# Antibody Fv variants against a Leuconostoc bacteriocin immunity protein

The target is a bacteriocin immunity protein from Leuconostoc.

Target sequence: MNSQKQQLWDNMSVLVTDNTLSEMEKEILGIANKALRGGLDEEMIAIDLKHELSFLSSNQPLSKNMGPFLTELSRLYLDYDRRDNMSI

Starting Fv (heavy chain H: and light chain L:, each numbered sequentially): VH: QITLKESGPTLVKPTQTLTLTCTFSGFEEWLRFGAVSWIRQPPGKALEWLASINSRDGKSYNPSLKSRLTVTKDTSKNQVVLTMTNMDPVDTATYYCARETGSQPGYWGQGTLVTVSS VL: DIQMTQSPSSLSTSVGDRVTITCRASQDISNILAWYQQKPGKAPKLLIYDATRLLSGVASRFSGSGSGTDFTFTISSLQPEDVATYFCQQGYSTPFTFGQGTKLEIK

Modelled complex:
Amino acid sequence: MNSQKQQLWDNMSVLVTDNTLSEMEKEILGIANKALRGGLDEEMIAIDLKHELSFLSSNQPLSKNMGPFLTELSRLYLDYDRRDNMSI
Amino acid sequence: QITLKESGPTLVKPTQTLTLTCTFSGFEEWLRFGAVSWIRQPPGKALEWLASINSRDGKSYNPSLKSRLTVTKDTSKNQVVLTMTNMDPVDTATYYCARETGSQPGYWGQGTLVTVSS
Amino acid sequence: DIQMTQSPSSLSTSVGDRVTITCRASQDISNILAWYQQKPGKAPKLLIYDATRLLSGVASRFSGSGSGTDFTFTISSLQPEDVATYFCQQGYSTPFTFGQGTKLEIK
Repeated sequence: MNSQKQQLWDNMSVLVTDNTLSEMEKEILGIANKALRGGLDEEMIAIDLKHELSFLSSNQPLSKNMGPFLTELSRLYLDYDRRDNMSI
Repeated sequence: QITLKESGPTLVKPTQTLTLTCTFSGFEEWLRFGAVSWIRQPPGKALEWLASINSRDGKSYNPSLKSRLTVTKDTSKNQVVLTMTNMDPVDTATYYCARETGSQPGYWGQGTLVTVSS
Repeated sequence: DIQMTQSPSSLSTSVGDRVTITCRASQDISNILAWYQQKPGKAPKLLIYDATRLLSGVASRFSGSGSGTDFTFTISSLQPEDVATYFCQQGYSTPFTFGQGTKLEIK
């Protein structure tokens, strides 16, 4: 894992405890953080996390502090949006 | 260790209904976070996607089989269940459950061979 | 439905050789294509997602390229443990569809 990816995940671990996030945002990040610490593949975590946050944002605006995280996640791991909504 | 495991009958008679259960363990919250799909593979043939169910109970079915398929989940048991009606010998295949990562099945069960014969 | 046409259907080659397998989608699927390895009696194993991205722990001799309709999977130097059947899969739209597979053997 390169240093930019490591910094992304370190930032997520801080963001999980940010009380300005919604309950759903904290839950999603918390599950992802637990999976990462448990040794699940970070590329697969990133894909799932992007999809879950994209679904959440389609129902309500994400919290202000989520924006930079989602932008960086998308830059480091995913190039395209999915077209099929089943996996979201 | 992430595990998905298929269970159900290995022999089914024509016209009977097949019920398969996928049980997942190891990081169960993460496995329920995304979609679980059912995929089959007839001996020596290509994989065929059957159905998916996502964390929000959204369901999708292969249109060629939609009238015969039902997928449900029981979150209290960490299980996803596939039901396929009116089984025929051409449905003989190994049936897999898999956890999708971005529409791409990333974590697979070991598979279970279901033989349909008289 | 999006049809995935994979070629060749089988390939027999030597350890150390470069292996190339192609996959063609019947319509534009962007880069939403995966490559799987399947050994006899085992479930498929995901190697490459989004056409070009290797999962962690996958050997660097495996690579993928392409976008749109034409995709290529490459093993830069074939190893004995790479004997398997390889599949592409589009995840762009349902029904998700797989290529017919390429059976790879060593001479």

All structures and binding outcomes described here come from computation, not from experiment.

## 1. Phenylalanine in place of H:Asn54

In the starting design, the first baseline, H:Asn54 of CDR-H2 hydrogen-bonds to the backbone of target Met86 and Ile88. With phenylalanine there, predicted binding is much weaker. No reliable binding arrangement emerges, so the new contacts are unknown. The ring cannot make the amide's hydrogen bonds and may be too bulky.

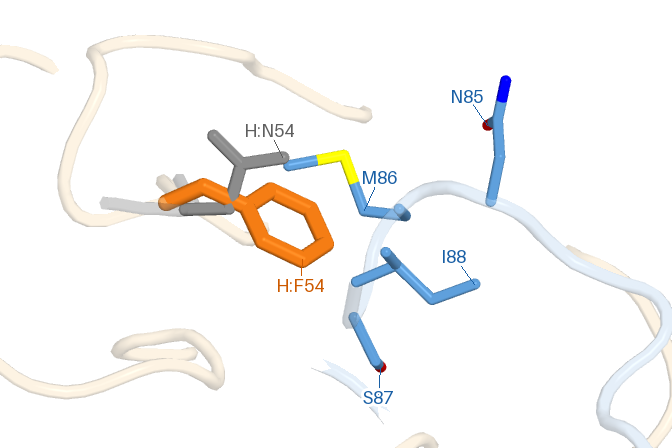
Phenylalanine (orange) in place of H:Asn54 (gray), overlaid on the baseline pose, with target Asn85, Met86, Ser87 and Ile88 in blue. The close-ups each come from a single predicted structure, whose polar contacts are dashed; only those that persist from model to model count as bonds in the text.

## 2. Alanine in place of L:Ser93

L:Ser93 in CDR-L3 only grazes target Asp84. Alanine leaves predicted binding essentially unchanged. It makes no consistent target contact, and neighboring L:Tyr92 loses its backbone hydrogen bond with Asp84, suggesting that neither interaction matters much. The edit is not kept.

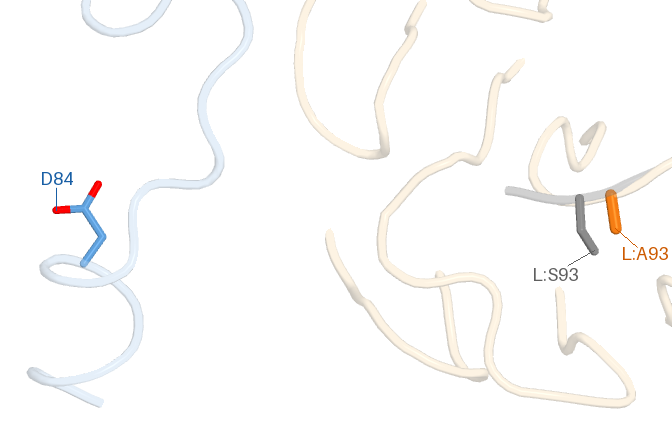
Alanine in place of L:Ser93, with target Asp84.

## 3. Tyrosine in place of H:Phe33

H:Phe33 in CDR-H1 rests against target Ile28, Ile31, Asp48 and Glu52. Tyrosine adds only a hydroxyl, and predicted binding becomes far weaker. The Fv can no longer be placed with confidence. One possibility is that the site has no room for a longer rigid side chain.

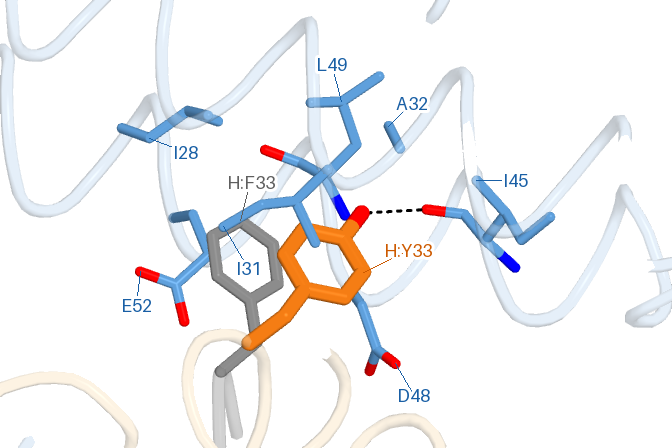
Tyrosine in place of H:Phe33, among target residues including Ile28, Ile31, Asp48 and Glu52.

## 4. Lysine in place of H:Phe33

The same ring, lying between the target's isoleucines and acidic residues, now gives way to lysine. Predicted binding is stronger, and this design becomes the baseline. H:Lys33 touches target Ile31 and forms a salt bridge with Glu52. Elsewhere, H:Phe27, H:Trp30 and H:Tyr107 gain contacts with target Ala35, Met44 and Leu40, respectively. A flexible aliphatic chain may fit better than a ring here; this design alone cannot separate shape from charge.

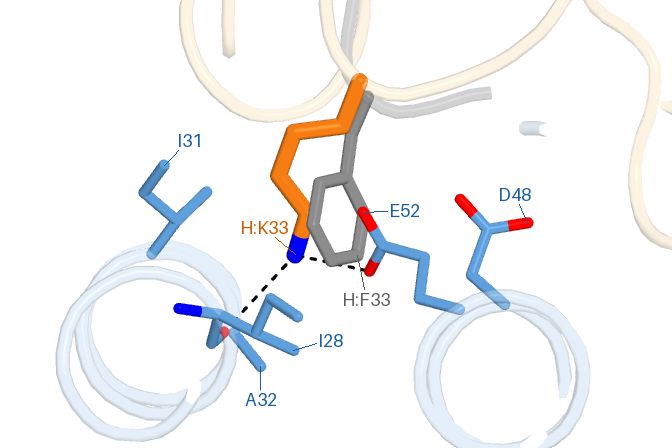
Lysine in place of H:Phe33, with target Ile28, Ile31, Ala32, Asp48 and Glu52.

## 5. Tyrosine in place of H:Phe27

H:Phe27 in CDR-H1 lies against target Ala35, Gly38 and Leu40. Tyrosine gives weaker predicted binding. It retains those contacts, reaches Gly39 and hydrogen-bonds to the backbone of Gly38 and Leu40, while H:Tyr107 loses touch with Leu40. The new bonds may not repay the cost of removing water from the hydroxyl.

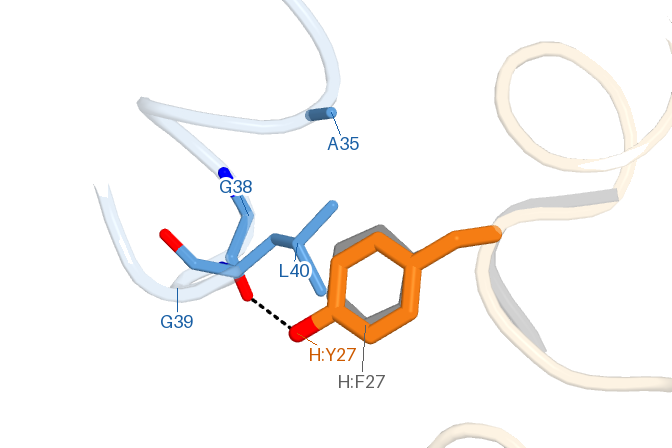
Tyrosine in place of H:Phe27, with target Ala35, Gly38, Gly39 and Leu40.

## 6. Glutamate in place of H:Gly102

H:Gly102 in CDR-H3 makes only glancing contact with target Ile47, Asp48 and His51. Predicted binding is much weaker with glutamate, and the modelled complex is too uncertain to interpret. A side chain here probably crowds the interface and brings negative charge toward an already acidic helix.

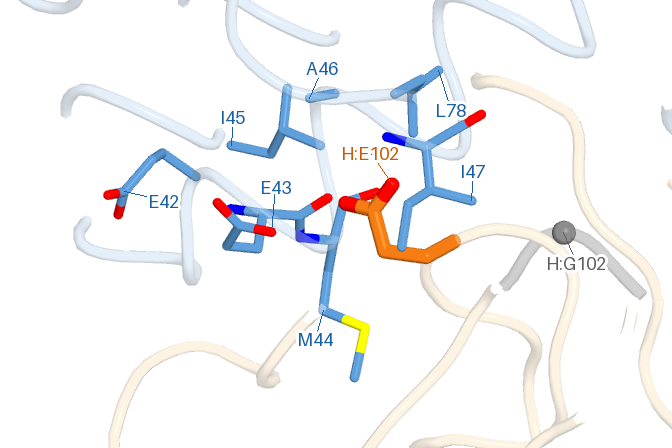
Glutamate in place of H:Gly102, overlaid on the baseline pose, with target Glu42 through Ile47 and Leu78.

## 7. Phenylalanine in place of H:Gly58

H:Gly58 in CDR-H2 brushes target Met86. The phenylalanine design has weaker predicted binding. Its ring does settle against Met86, so the contacts do not explain the loss. The loop may need glycine's backbone freedom.

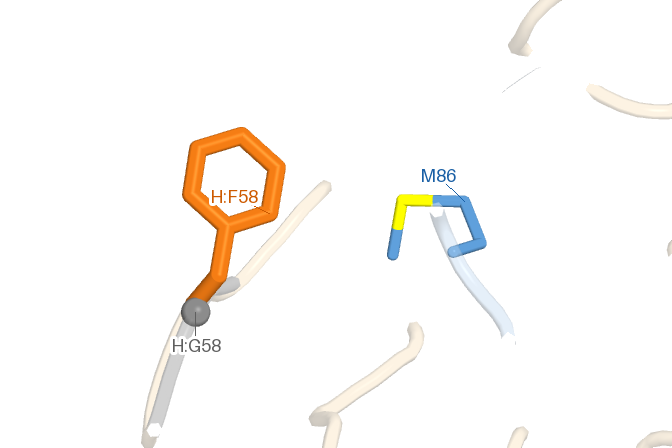
Phenylalanine in place of H:Gly58, with target Met86.

## 8. Aspartate in place of L:Ser56

In the baseline, L:Ser56 of CDR-L2 hydrogen-bonds to target Asp41. Aspartate makes predicted binding far weaker, leaving no dependable pose. Repulsion is a likely cause, since a hydrogen-bond donor becomes a carboxylate facing target Asp41, Glu42 and Glu43.

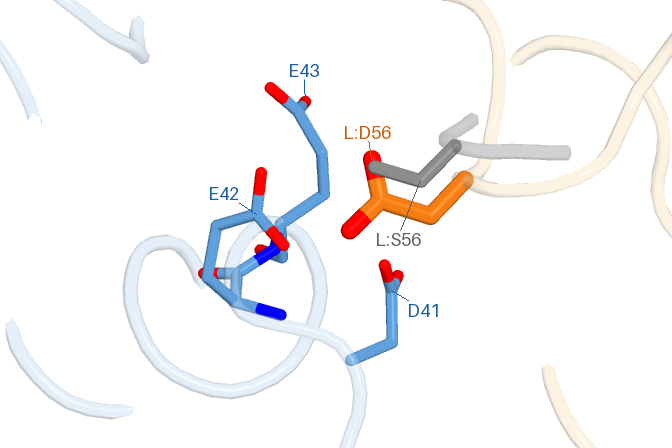
Aspartate in place of L:Ser56, overlaid on the baseline pose, with target Asp41, Glu42 and Glu43.

## 9. Valine in place of H:Thr101

H:Thr101 in CDR-H3 sits against target Met44 and Ile47. With valine, predicted binding is stronger, and the edit joins H:Lys33 in the baseline. Valine touches the same residues. Elsewhere, H:Arg56 gains a salt bridge with target Glu52, while H:Trp30 loses contact with Met44 and H:Tyr107 with Leu40. Exchanging a hydroxyl for a methyl preserves the branched shape and probably suits this nonpolar patch better.

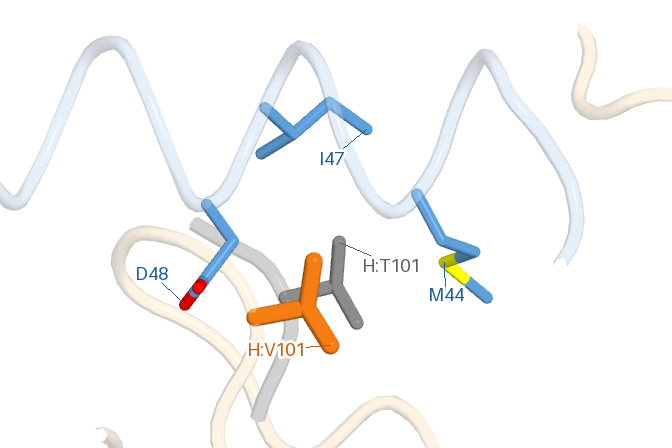
Valine in place of H:Thr101, with target Met44, Ile47 and Asp48.

## 10. Aspartate in place of H:Glu29

H:Glu29 in CDR-H1 touches target Ile31 and forms a salt bridge with Lys34. Shortening it to aspartate yields much weaker predicted binding. Both local contacts persist, although salt bridges disappear between H:Arg56 and target Glu52 and between L:Asp50 and target Arg82. The contacts do not clearly account for so large a loss. The shorter side chain may reach Lys34 only with strain.

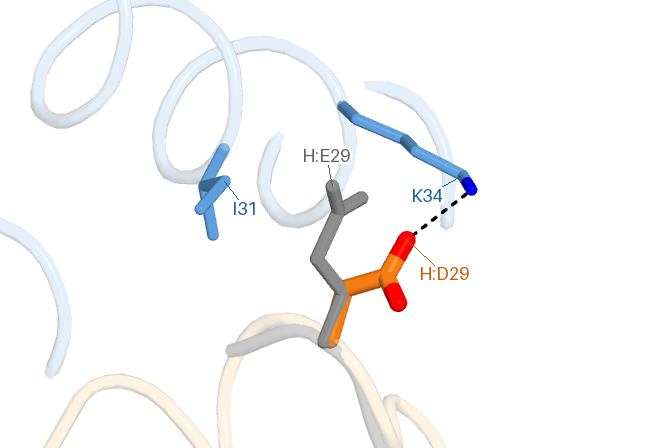
Aspartate in place of H:Glu29, with target Ile31 and Lys34.

## 11. Isoleucine in place of H:Pro105

H:Pro105 in CDR-H3 has no lasting contact with the target. Predicted binding is stronger with isoleucine, which is carried into the baseline. It also stays clear of the target. The salt bridges lost in design 10 disappear here too, as does a hydrogen bond from L:Tyr49 to the backbone of target Tyr77. Contacts therefore do not explain the gain; removing proline's constraint may let the loop sit more favorably.

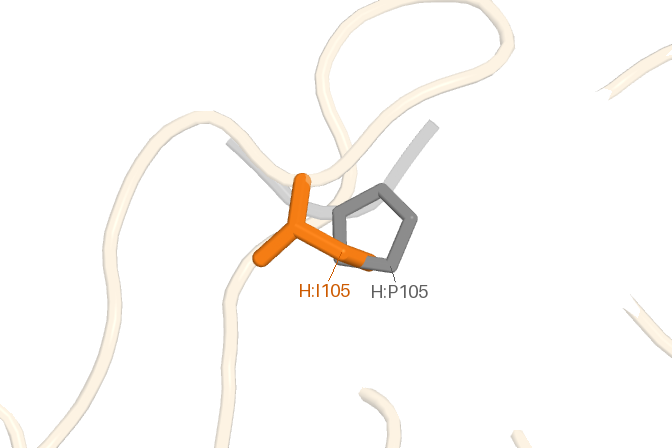
Isoleucine in place of H:Pro105, with no target residue near enough to show.

## 12. Valine in place of H:Trp30

H:Trp30 in CDR-H1 spans target Ile31, Ala35, Leu40 and Asp48. Valine leaves predicted binding far weaker. It reaches only Leu40, the Fv shifts, and L:Leu55 loses contact with target Glu43. The broad indole appears to be an anchor that a small hydrophobic side chain cannot replace.

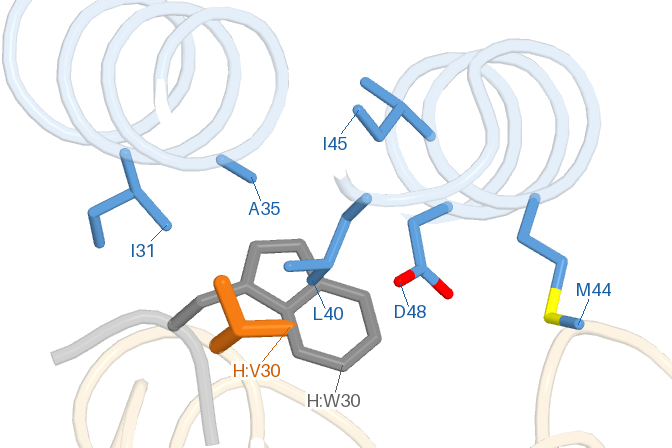
Valine in place of H:Trp30, among target residues including Ile31, Ala35, Leu40 and Asp48.

## 13. Phenylalanine in place of L:Tyr49

The framework residue L:Tyr49 lies against target Glu43 and Ile47 and hydrogen-bonds to Glu43. Predicted binding is about the same with phenylalanine, and the baseline keeps tyrosine. The new ring contacts only Ile47, while L:Ser56 moves its hydrogen bond from target Asp41 to Glu43. That switch may offset the missing hydroxyl.

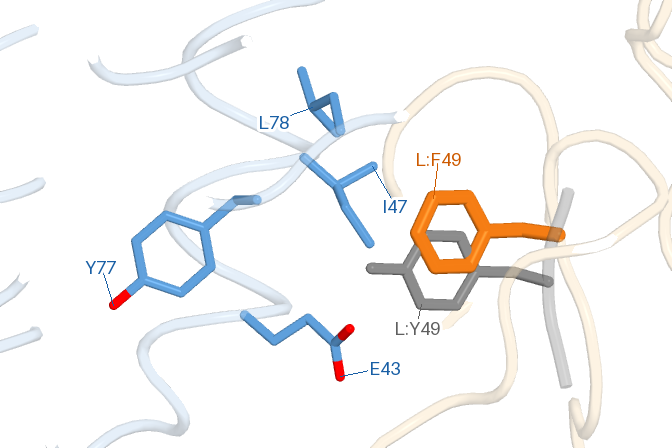
Phenylalanine in place of L:Tyr49, with target Glu43, Ile47, Tyr77 and Leu78.

## 14. Tyrosine in place of L:Leu55

L:Leu55 in CDR-L2 contacts target Glu43 and Met44. Tyrosine makes little difference to predicted binding and is not kept. It preserves both contacts and adds a hydrogen bond to target Asp41. The pose shifts, with H:Phe27 reaching target Gly39 and H:Lys33 gaining salt bridges with Asp48 and Glu52. The cost of accommodating the ring may cancel these additions.

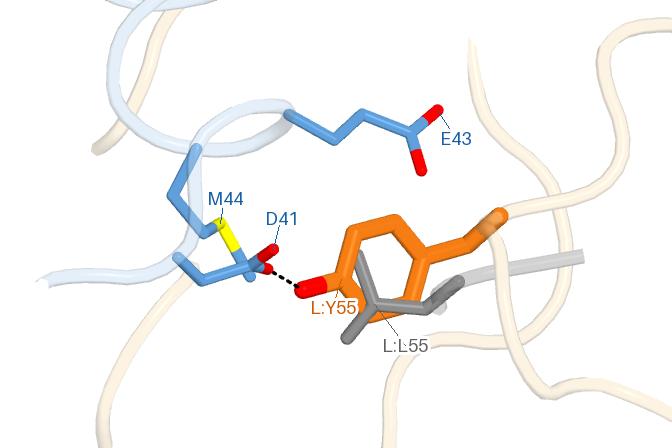
Tyrosine in place of L:Leu55, with target Asp41, Glu43 and Met44.

## 15. Leucine in place of H:Lys33

In the current baseline, H:Lys33 touches target Ile31, and its salt bridge is with Glu27. Predicted binding holds roughly level with leucine, so lysine stays. Leucine nestles against target Ile28 and Ile31; H:Arg56 regains its salt bridge with Glu52, and L:Ser56 loses its hydrogen bond to Asp41. Together with designs 3 and 4, this suggests that an aliphatic shape matters more here than positive charge.

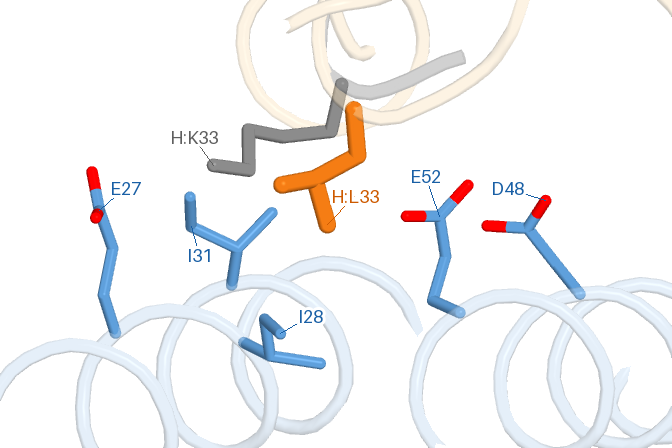
Leucine in place of H:Lys33, with target Glu27, Ile28, Ile31, Asp48 and Glu52.

## 16. Glutamine in place of H:Phe27

H:Phe27 still covers target Ala35, Gly38 and Leu40. With glutamine, predicted binding is much weaker. The new side chain touches Ala35 and hydrogen-bonds to the Gly38 backbone but misses Leu40. H:Tyr107 picks up contact with target Leu40, and L:Leu55 loses Glu43. As in design 5, a backbone hydrogen bond seems a poor trade for a wholly nonpolar ring.

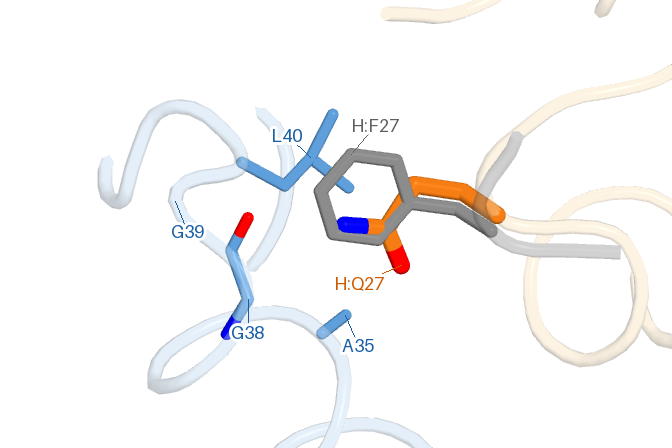
Glutamine in place of H:Phe27, with target Ala35, Gly38, Gly39 and Leu40.

## Final design

Design 11 ranks highest overall, with much stronger predicted binding than the starting Fv. It carries lysine in place of H:Phe33, valine in place of H:Thr101 and isoleucine in place of H:Pro105.

Final sequence: VH: QITLKESGPTLVKPTQTLTLTCTFSGFEEWLRKGAVSWIRQPPGKALEWLASINSRDGKSYNPSLKSRLTVTKDTSKNQVVLTMTNMDPVDTATYYCAREVGSQIGYWGQGTLVTVSS VL: DIQMTQSPSSLSTSVGDRVTITCRASQDISNILAWYQQKPGKAPKLLIYDATRLLSGVASRFSGSGSGTDFTFTISSLQPEDVATYFCQQGYSTPFTFGQGTKLEIK

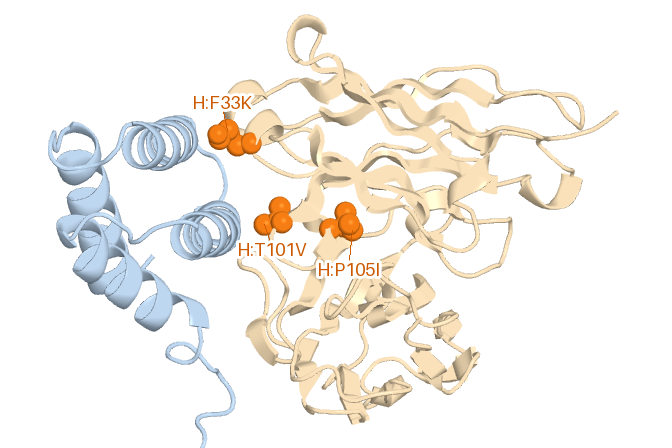
The whole final complex, with the target pale blue, the binder pale orange and the side chains that differ from the start as orange spheres.

## What the target wants from a binder

The predictions favor large aromatic residues over the nonpolar surface formed by target Ile31, Ala35 and Leu40, supplied by H:Phe27 and H:Trp30. Beside them, they favor the full length of H:Glu29 toward target Lys34, and an aliphatic chain, either H:Lys33 or leucine, against Ile31.

The second nonpolar patch, target Met44 and Ile47, suits H:Val101, flanked by H:Tyr107, L:Leu55 and L:Tyr49. The last two tolerate tyrosine and phenylalanine, respectively. Nearby acidic residues meet hydrogen-bond donors or positive charge: L:Ser56 at target Asp41 and Glu43, and the unvaried H:Arg99 at Asp48. Away from direct contact, H:Ile105 is favored over proline.

The predictions argue against shrinking H:Trp30, adding polarity at H:Phe27 or putting a ring in place of H:Lys33. They also disfavor acidic side chains in place of H:Gly102 or L:Ser56, and phenylalanine in place of H:Asn54 or H:Gly58. Extra hydrogen bonds and salt bridges do not reliably strengthen predicted binding; well-fitted nonpolar contact that avoids charge repulsion appears to matter more.